# Editing a minibinder against a YjbQ family protein

The target was a YjbQ family protein from Thermoprotei.

Target sequence: MPNVLEIPMKGEYDVYDITHEISKYAKENNVQNGIIIVYSKDPLVRFITIEYDADLLLDFKKLLSEIAGDNRFLKASILSPSITIPVINGRLELGSFQQIVVLDLNEREGTRKICFLAVEY

Starting binder sequence: DEEARIQLRRYEAQLERRAGDRSGDARLQRRIIRRRLELYARHSDDPEVRRWAQRLLEQLDAQ

Computed backbone of the complex, before any changes:
């Protein structure tokens, strides 16, 4: 059953590390071996796997503008609306110094809905 | 814990580099670092890491 996480975000390129919330979801739902799908129906909410470091994320902001210009929908179009994370023995399969990051490209601050769905095997 | 200490030193340097900077990029940097510091202050198993994160949060609040 999907779980919805509501995150207040500032818009105009905001970034939030949701790795802890995904781990919490896996634990609370006793997901031992499977996958967790993380997604949003908001066309301006996107996902990347990256180190949650201020310098790197500022560089990523610049990169998006260099590729897509100032159009927030074009920026969103080259990013993923969902991400899939394997769970093995109750643990997220992430590399060292990697976080799952929500990007908010909406114009104004607001609450963003992030959905989690587990598939066990 | 060793990864956390490396990151805390990096955050401290990043905050100092942009101290007093009111640009949008500096505000975003401080928000990113604050969110990470809050995670460490709440969830780190290492008491030194929790205290260090809390000190940096207090420094941010004083700005």
């Amino acid at each position: 059953m999907p779980n919805v996480l509501e995150i207040p975000m500032k818009g105009e390129y905001d970034v939030y590390d949701i790795t802890h919330e995904i781990s919490k979801y896996a634990k609370e739902n006793n997901v031992q071996n499977g996958i967790i799908i993380v997604y949003s129906k908001d066309p301006l909410v996107r996902f990347i796997t990256i180190e949650y470091d201020a310098d790197l994320l500022l560089d990523f902001k610049k990169l998006l503008s260099e590729i897509a210009g100032d159009n927030r929908f074009l920026k969103a179009s080259i990013l993923s609306p969902s991400i899939t994370i394997p769970v093995i023995n109750g643990r997220l399969e992430l590399g060292s110094f990697q976080q799952i990051v929500v990007l908010d490209l909406n114009e104004r601050e607001g609450t963003r809905k992030i959905c989690f769905l587990a598939v066990e095997y | 814990d060793e990864e956390a200490r490396i990151q805390l030193r990096r955050y401290e340097a990043q905050l100092e580099r942009r101290a007093g900077d009111r640009s949008g990029d500096a505000r975003l940097q401080r928000r990113i670092i604050r969110r990470r510091l809050e995670l460490y202050a709440r969830h780190s198993d290492d008491p030194e890491v929790r205290r260090w994160a809390q000190r940096l949060l207090e420094q941010l609040d004083a700005q």

All structures and outcomes here were computed from predicted models of the interface, and none was measured.

## Charged edges and the pocket by target Y52

The first design, with binder edits Q7K and R31E, came out level in predicted affinity with the starting sequence, which remained the current lead. Where Q7 had only grazed target E51 and F97, lysine packed against both and hydrogen-bonded to target Q99. Reversing the charge at position 31 traded a salt bridge to target D14 for one to target K10, suggesting that either charge could find a partner there.

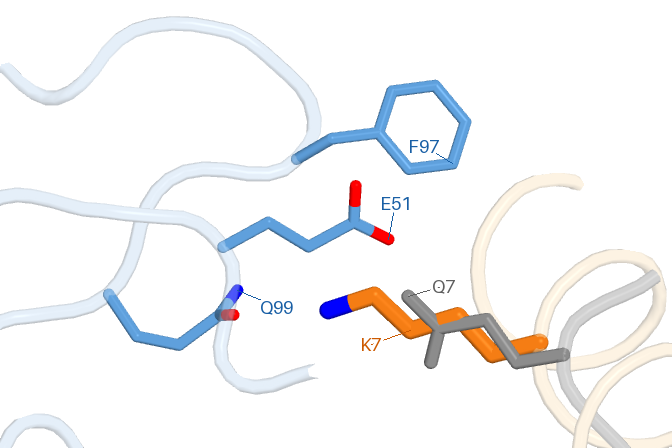
Q7K beside target E51, F97 and Q99, with the old side chain in gray, the new one in orange and target residues in blue. Dashes in these pictures mark polar contacts in a single prediction; some don't hold up in repeat predictions, and the text doesn't count them.

The Q14Y and I32Y design fell far short of the current lead in predicted binding. Y14 gave up glutamine's hydrogen bonds to target D53 and D55. I32 had nestled among target V15, Y52, A54 and L57; tyrosine reached the backbone of target Y13 but left A54, and nearby contacts shifted. The larger rings may have fitted poorly, though neither was tested alone.

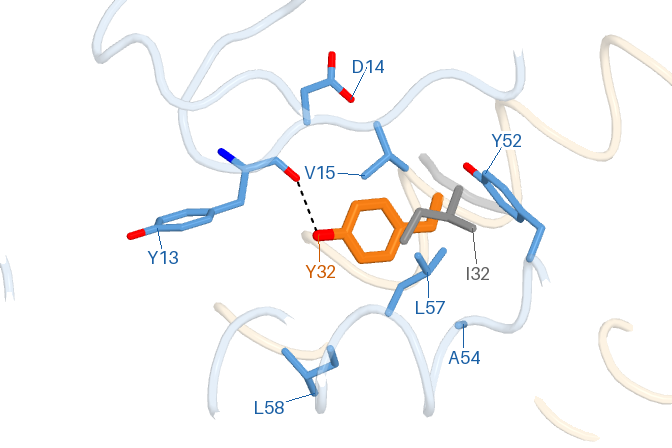
I32Y among target Y13, V15, Y52, A54 and L57.

Modelling Q29F, I33V, R36E and H43F together suggested poorer binding than the current lead's. On the binder's second helix, F29 added contact with target L58, but the shorter V33 hardly reached target A54, and F43 lost histidine's hold on target H20. E36 put a negative charge beside target D17, where arginine had formed a salt bridge, so repulsion may have contributed.

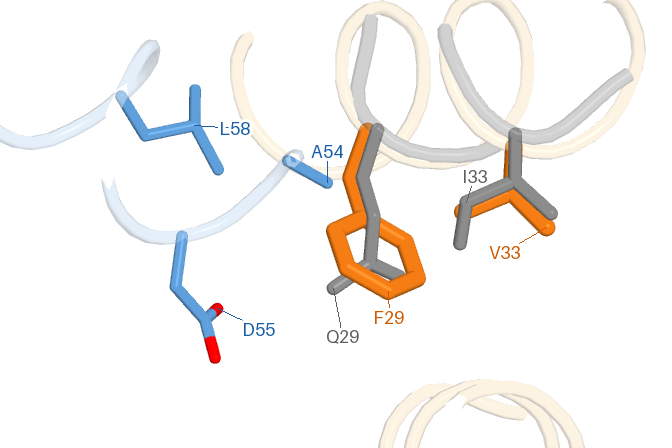
Q29F and I33V near target A54, D55 and L58.

## Along the target helix bearing L58 and K61

With D25I and L39H, the binder was predicted to perform worse than the current lead. Isoleucine still rested against target L58 but could not replace aspartate's salt bridge to target K61. Farther along the second helix, H39 touched target H20 as leucine had. The missing charge pair was a plausible cost.

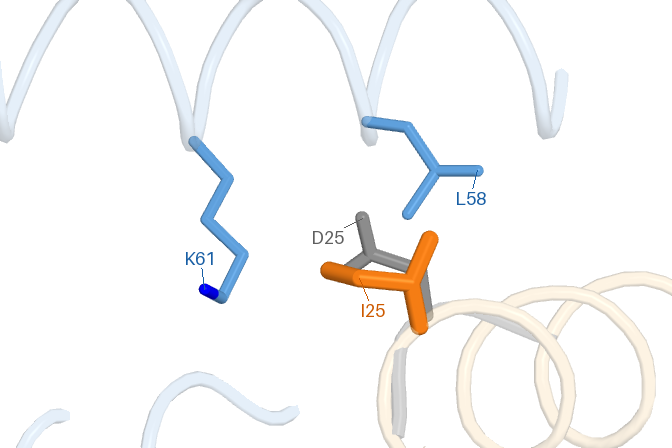
D25I beside target L58 and K61.

Pairing E3T with L28I sent predicted affinity below that of the current lead. Near the start of the first helix, T3 lost the contact that glutamate had made with target F97. I28 retained target Y13 and L58 and added K61, while binder H43 stopped packing against target H20. The new contacts apparently did not offset the losses.

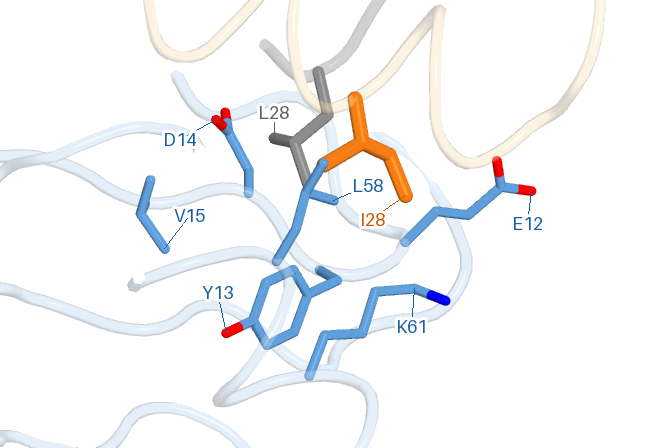
L28I between target Y13, L58 and K61.

## Around the target strand from Y13 to D17

The design combining E3Q, I32A, I33D and R35N trailed the current lead by a wide margin in modelled binding. It could not be placed reliably on the target, so its contacts were unknown. The edits had removed the isoleucines facing target A54 and the arginine paired with target D14, which may have left the second helix poorly anchored.

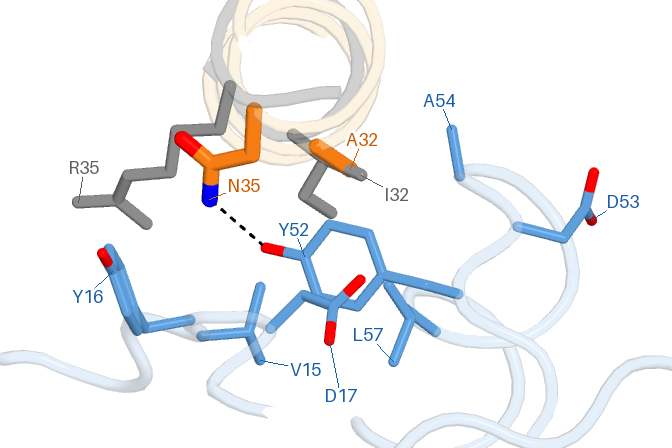
I32A and R35N with target V15, Y16, Y52, A54 and L57.

Calculations on R10D, Y11F, R31M and R36F pointed to far weaker binding than the current lead's. Again, no dependable bound arrangement emerged. The replaced arginines had formed salt bridges with target E51, D53, D14 and D17. Removing so much positive charge while adding an aspartate probably suited this acidic surface badly.

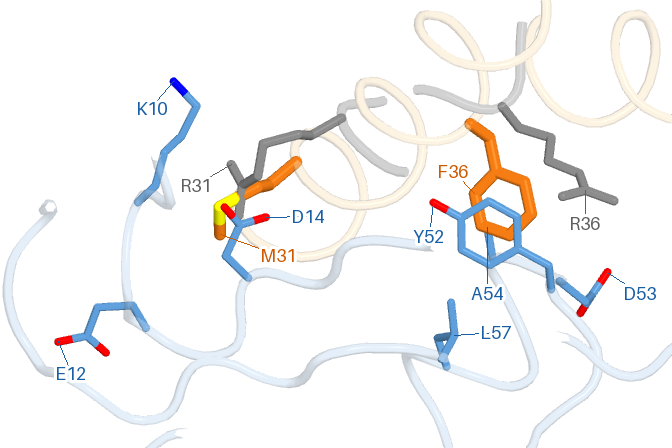
R36F and R31M with target K10, D14, Y52 and D53.

The R31Y and R36T design was expected to bind less well than the current lead. Y31 still leaned on target K10 but lost the salt bridge to D14, while T36 lost the bridge to target D17 and only brushed Y52. Unedited binder R35 also let go of target D14 and the V15 backbone, suggesting a general loosening along the strand.

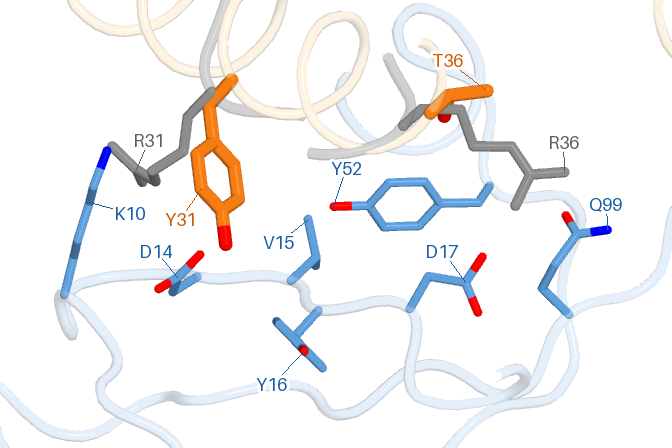
R31Y and R36T near target K10, D14, D17 and Y52.

With R9A and R35Q, predicted affinity rose, and this design became the current lead. Position 9 had no lasting target contact before or after. Q35 exchanged arginine's links to target D14 and V15 for hydrogen bonds to Y52 and the D17 backbone, packing against those residues and Y16. Its shorter side chain, ending in an amide that can donate and accept hydrogen bonds, seemed to suit the site, although the edits were not separated.

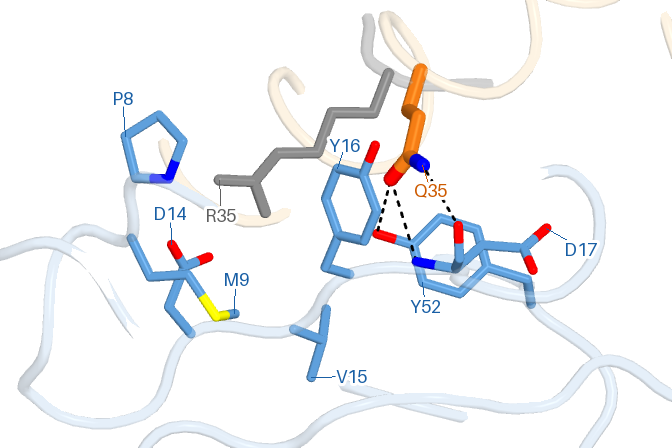
R35Q among target D14, V15, Y16, D17 and Y52.

## The loops at target E51 and F97, and the flank at Y13

The R10K and R36G design outperformed the current lead in predicted binding, and both edits were carried forward. Binder K10 kept the salt bridge to target E51 but not D53, and G36 gave up the bridge to target D17. Those losses did not explain the gain. Elsewhere, binder E3 made new contacts with target S96 and F97, and binder I6 met F97, so the first helix may have settled more favorably.

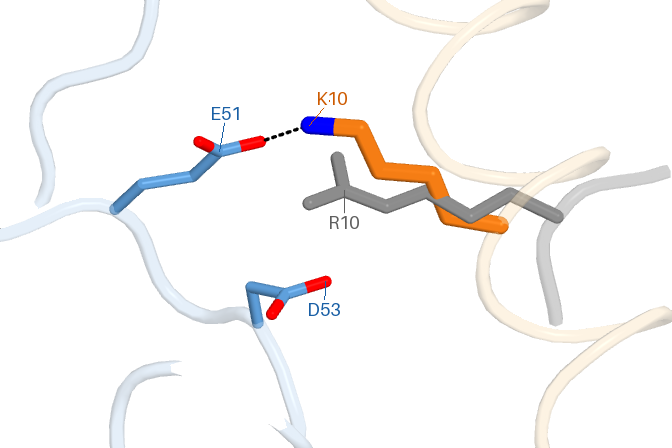
R10K beside target E51 and D53.

Modelling I6Q, K10R, R17K and L28I indicated weaker binding than the current lead's. R10 regained target D53, and binder R18 picked up the bridge to target D55 that K17 dropped. However, Q6 scarcely reached target F97, and I28 moved from target Y13 to K61. Reduced packing against these aromatic rings may have outweighed the restored salt bridge.

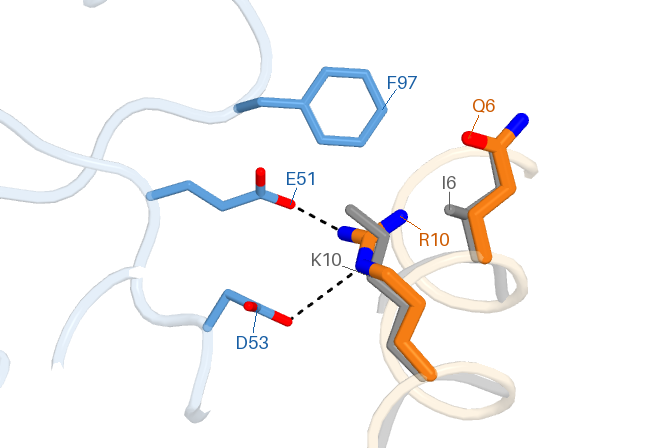
K10R and I6Q near target E51, D53 and F97.

Carrying L28I and R31A, the next design fared worse than the current lead in the predictions. I28 again left target Y13 for K61. Alanine removed arginine's unfavorable closeness to the positive target K10, but also its packing there and its salt bridge to target D14. Both edits thus withdrew contact from the same strand, a possible reason for the decline.

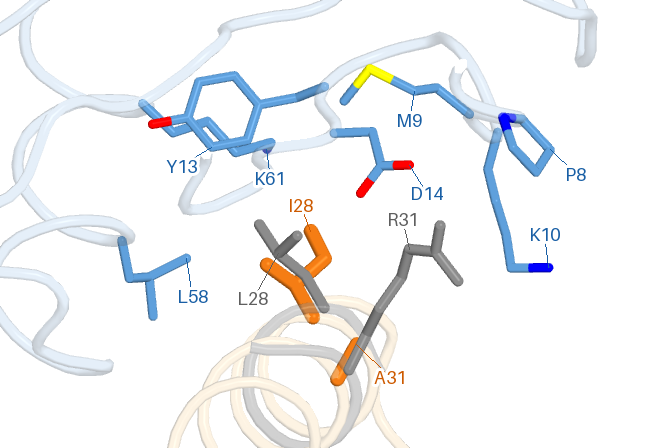
L28I and R31A with target K10, Y13, D14 and K61.

## Where both helices meet target E51 to D55

For Y11L with Q14N, predicted affinity dropped far below that of the current lead. On the first helix, Y11 had hydrogen-bonded to the backbone of target Y52; leucine, lacking a hydroxyl, made no stable contact. Asparagine, one carbon shorter than glutamine, kept the hydrogen bond to target D55 but lost D53. Reach appeared to matter here along with polarity.

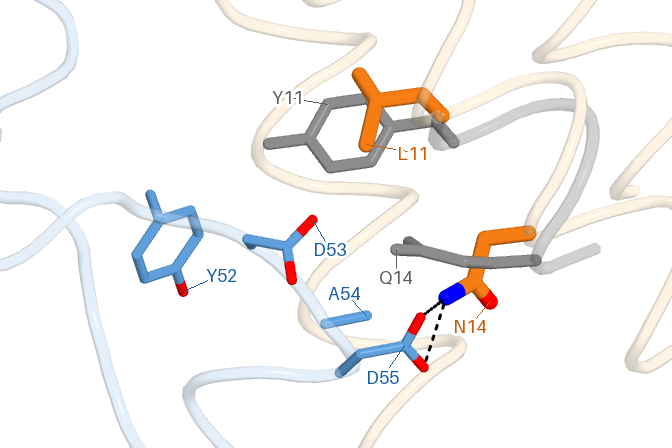
Q14N and Y11L beside target Y52, D53 and D55.

The I32L and Q35R design greatly underperformed the current lead in computed binding. Leucine matches isoleucine in size but branches differently, and it packed against target V15 and L57 while losing packing with Y52 and A54. R35 returned to target D14 and V15, abandoning glutamine's network around Y16, D17 and Y52. A poorer fit around target Y52 was a plausible shared cause.

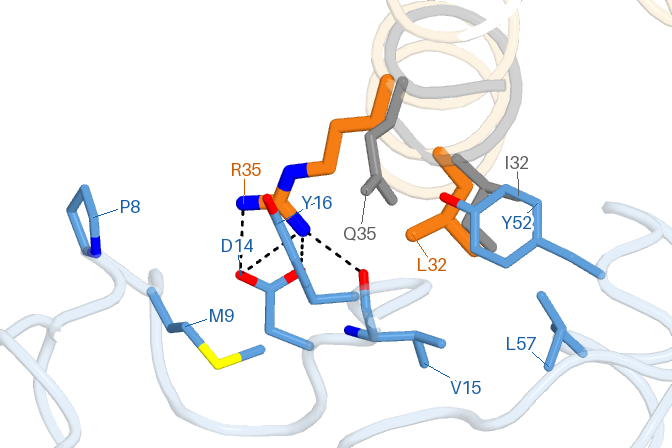
Q35R and I32L among target D14, V15, Y16, Y52 and L57.

Evaluating E2R, Q7R, K10R and Q29A suggested stronger predicted binding, making this design the current lead. R7 turned glancing contacts into a salt bridge with target E51, packing against F97 and a hydrogen bond to Q99. R10 kept lysine's bridge to target E51, R2 had no steady partner, and A29 shed hydrogen bonds to target A54 and D55 while binder R18 engaged D55. The added positive charge may have suited this acidic region, but no edit could be credited alone.

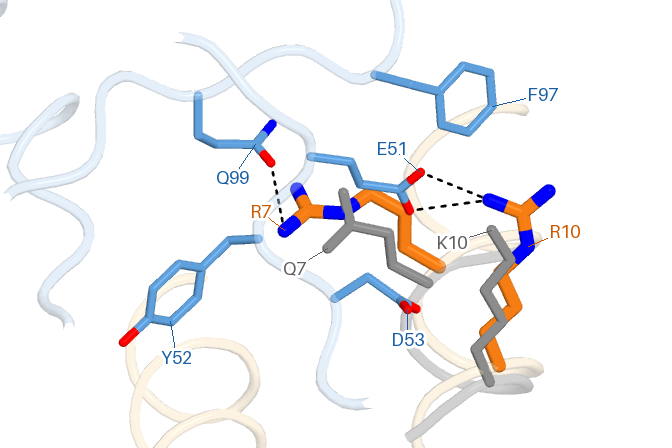
Q7R and K10R near target E51, D53, F97 and Q99.

With Q14Y and H43N, the binder was predicted to do far worse than the current lead. Y14 lay against target A54 and D55 without glutamine's hydrogen bonds, and binder R18 lost its bridge to D55. N43 still touched target H20 but no longer hydrogen-bonded to it. Packing seemed a poor substitute for these polar links.

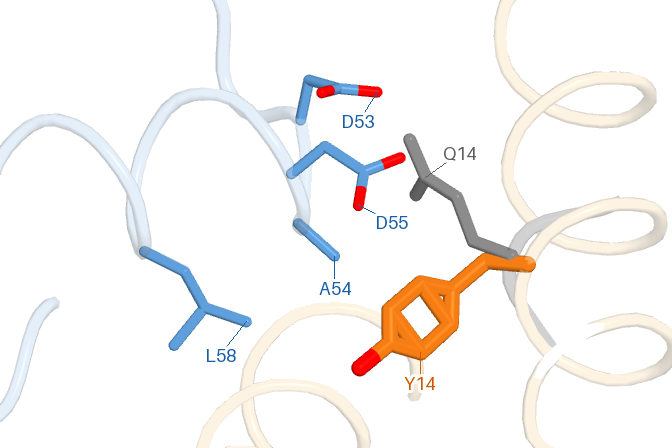
Q14Y beside target D53, A54, D55 and L58.

## The interface as a whole

The best design overall carried E2R, Q7R, R9A, Q29A, R35Q and R36G, with position 10 back at its original arginine. It was predicted to bind far better than the starting design, and its interface was modelled with confidence.

Final binder sequence: DREARIRLARYEAQLERRAGDRSGDARLARRIIRQGLELYARHSDDPEVRRWAQRLLEQLDAQ

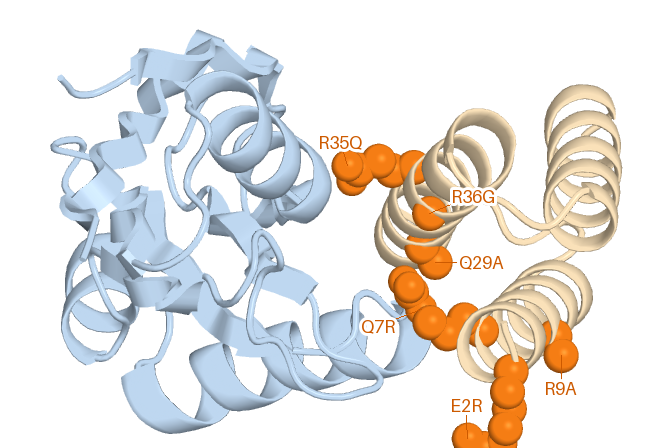
The final complex, with the target in pale blue, the binder in pale orange and side chains that differ from the start as orange spheres.

On the binder's first helix, the predictions favored positive side chains at positions 7, 10, 17 and 18, facing target E51 and D55, with binder E3 and I6 against target F97. They also favored the hydrogen-bonding reach of binder Y11 and Q14 toward target Y52, D53 and D55.

On the second helix, they favored isoleucine at 32 in the pocket of target V15, Y52, A54 and L57, supported by hydrophobic binder L28 and I33. Glutamine suited position 35, while binder D25, R31 and H43 supplied polar partners for target K61, D14 and H20. Small residues were accommodated at 29 and 36.

Because edits always came in groups, the cautions are inferences. Every design that altered binder Q14 or I32 was predicted to be far worse, even with similar replacements, and every design containing L28I lost ground. The predictions favored leaving those residues intact and keeping new acidic side chains away from target D17, E51 and D53.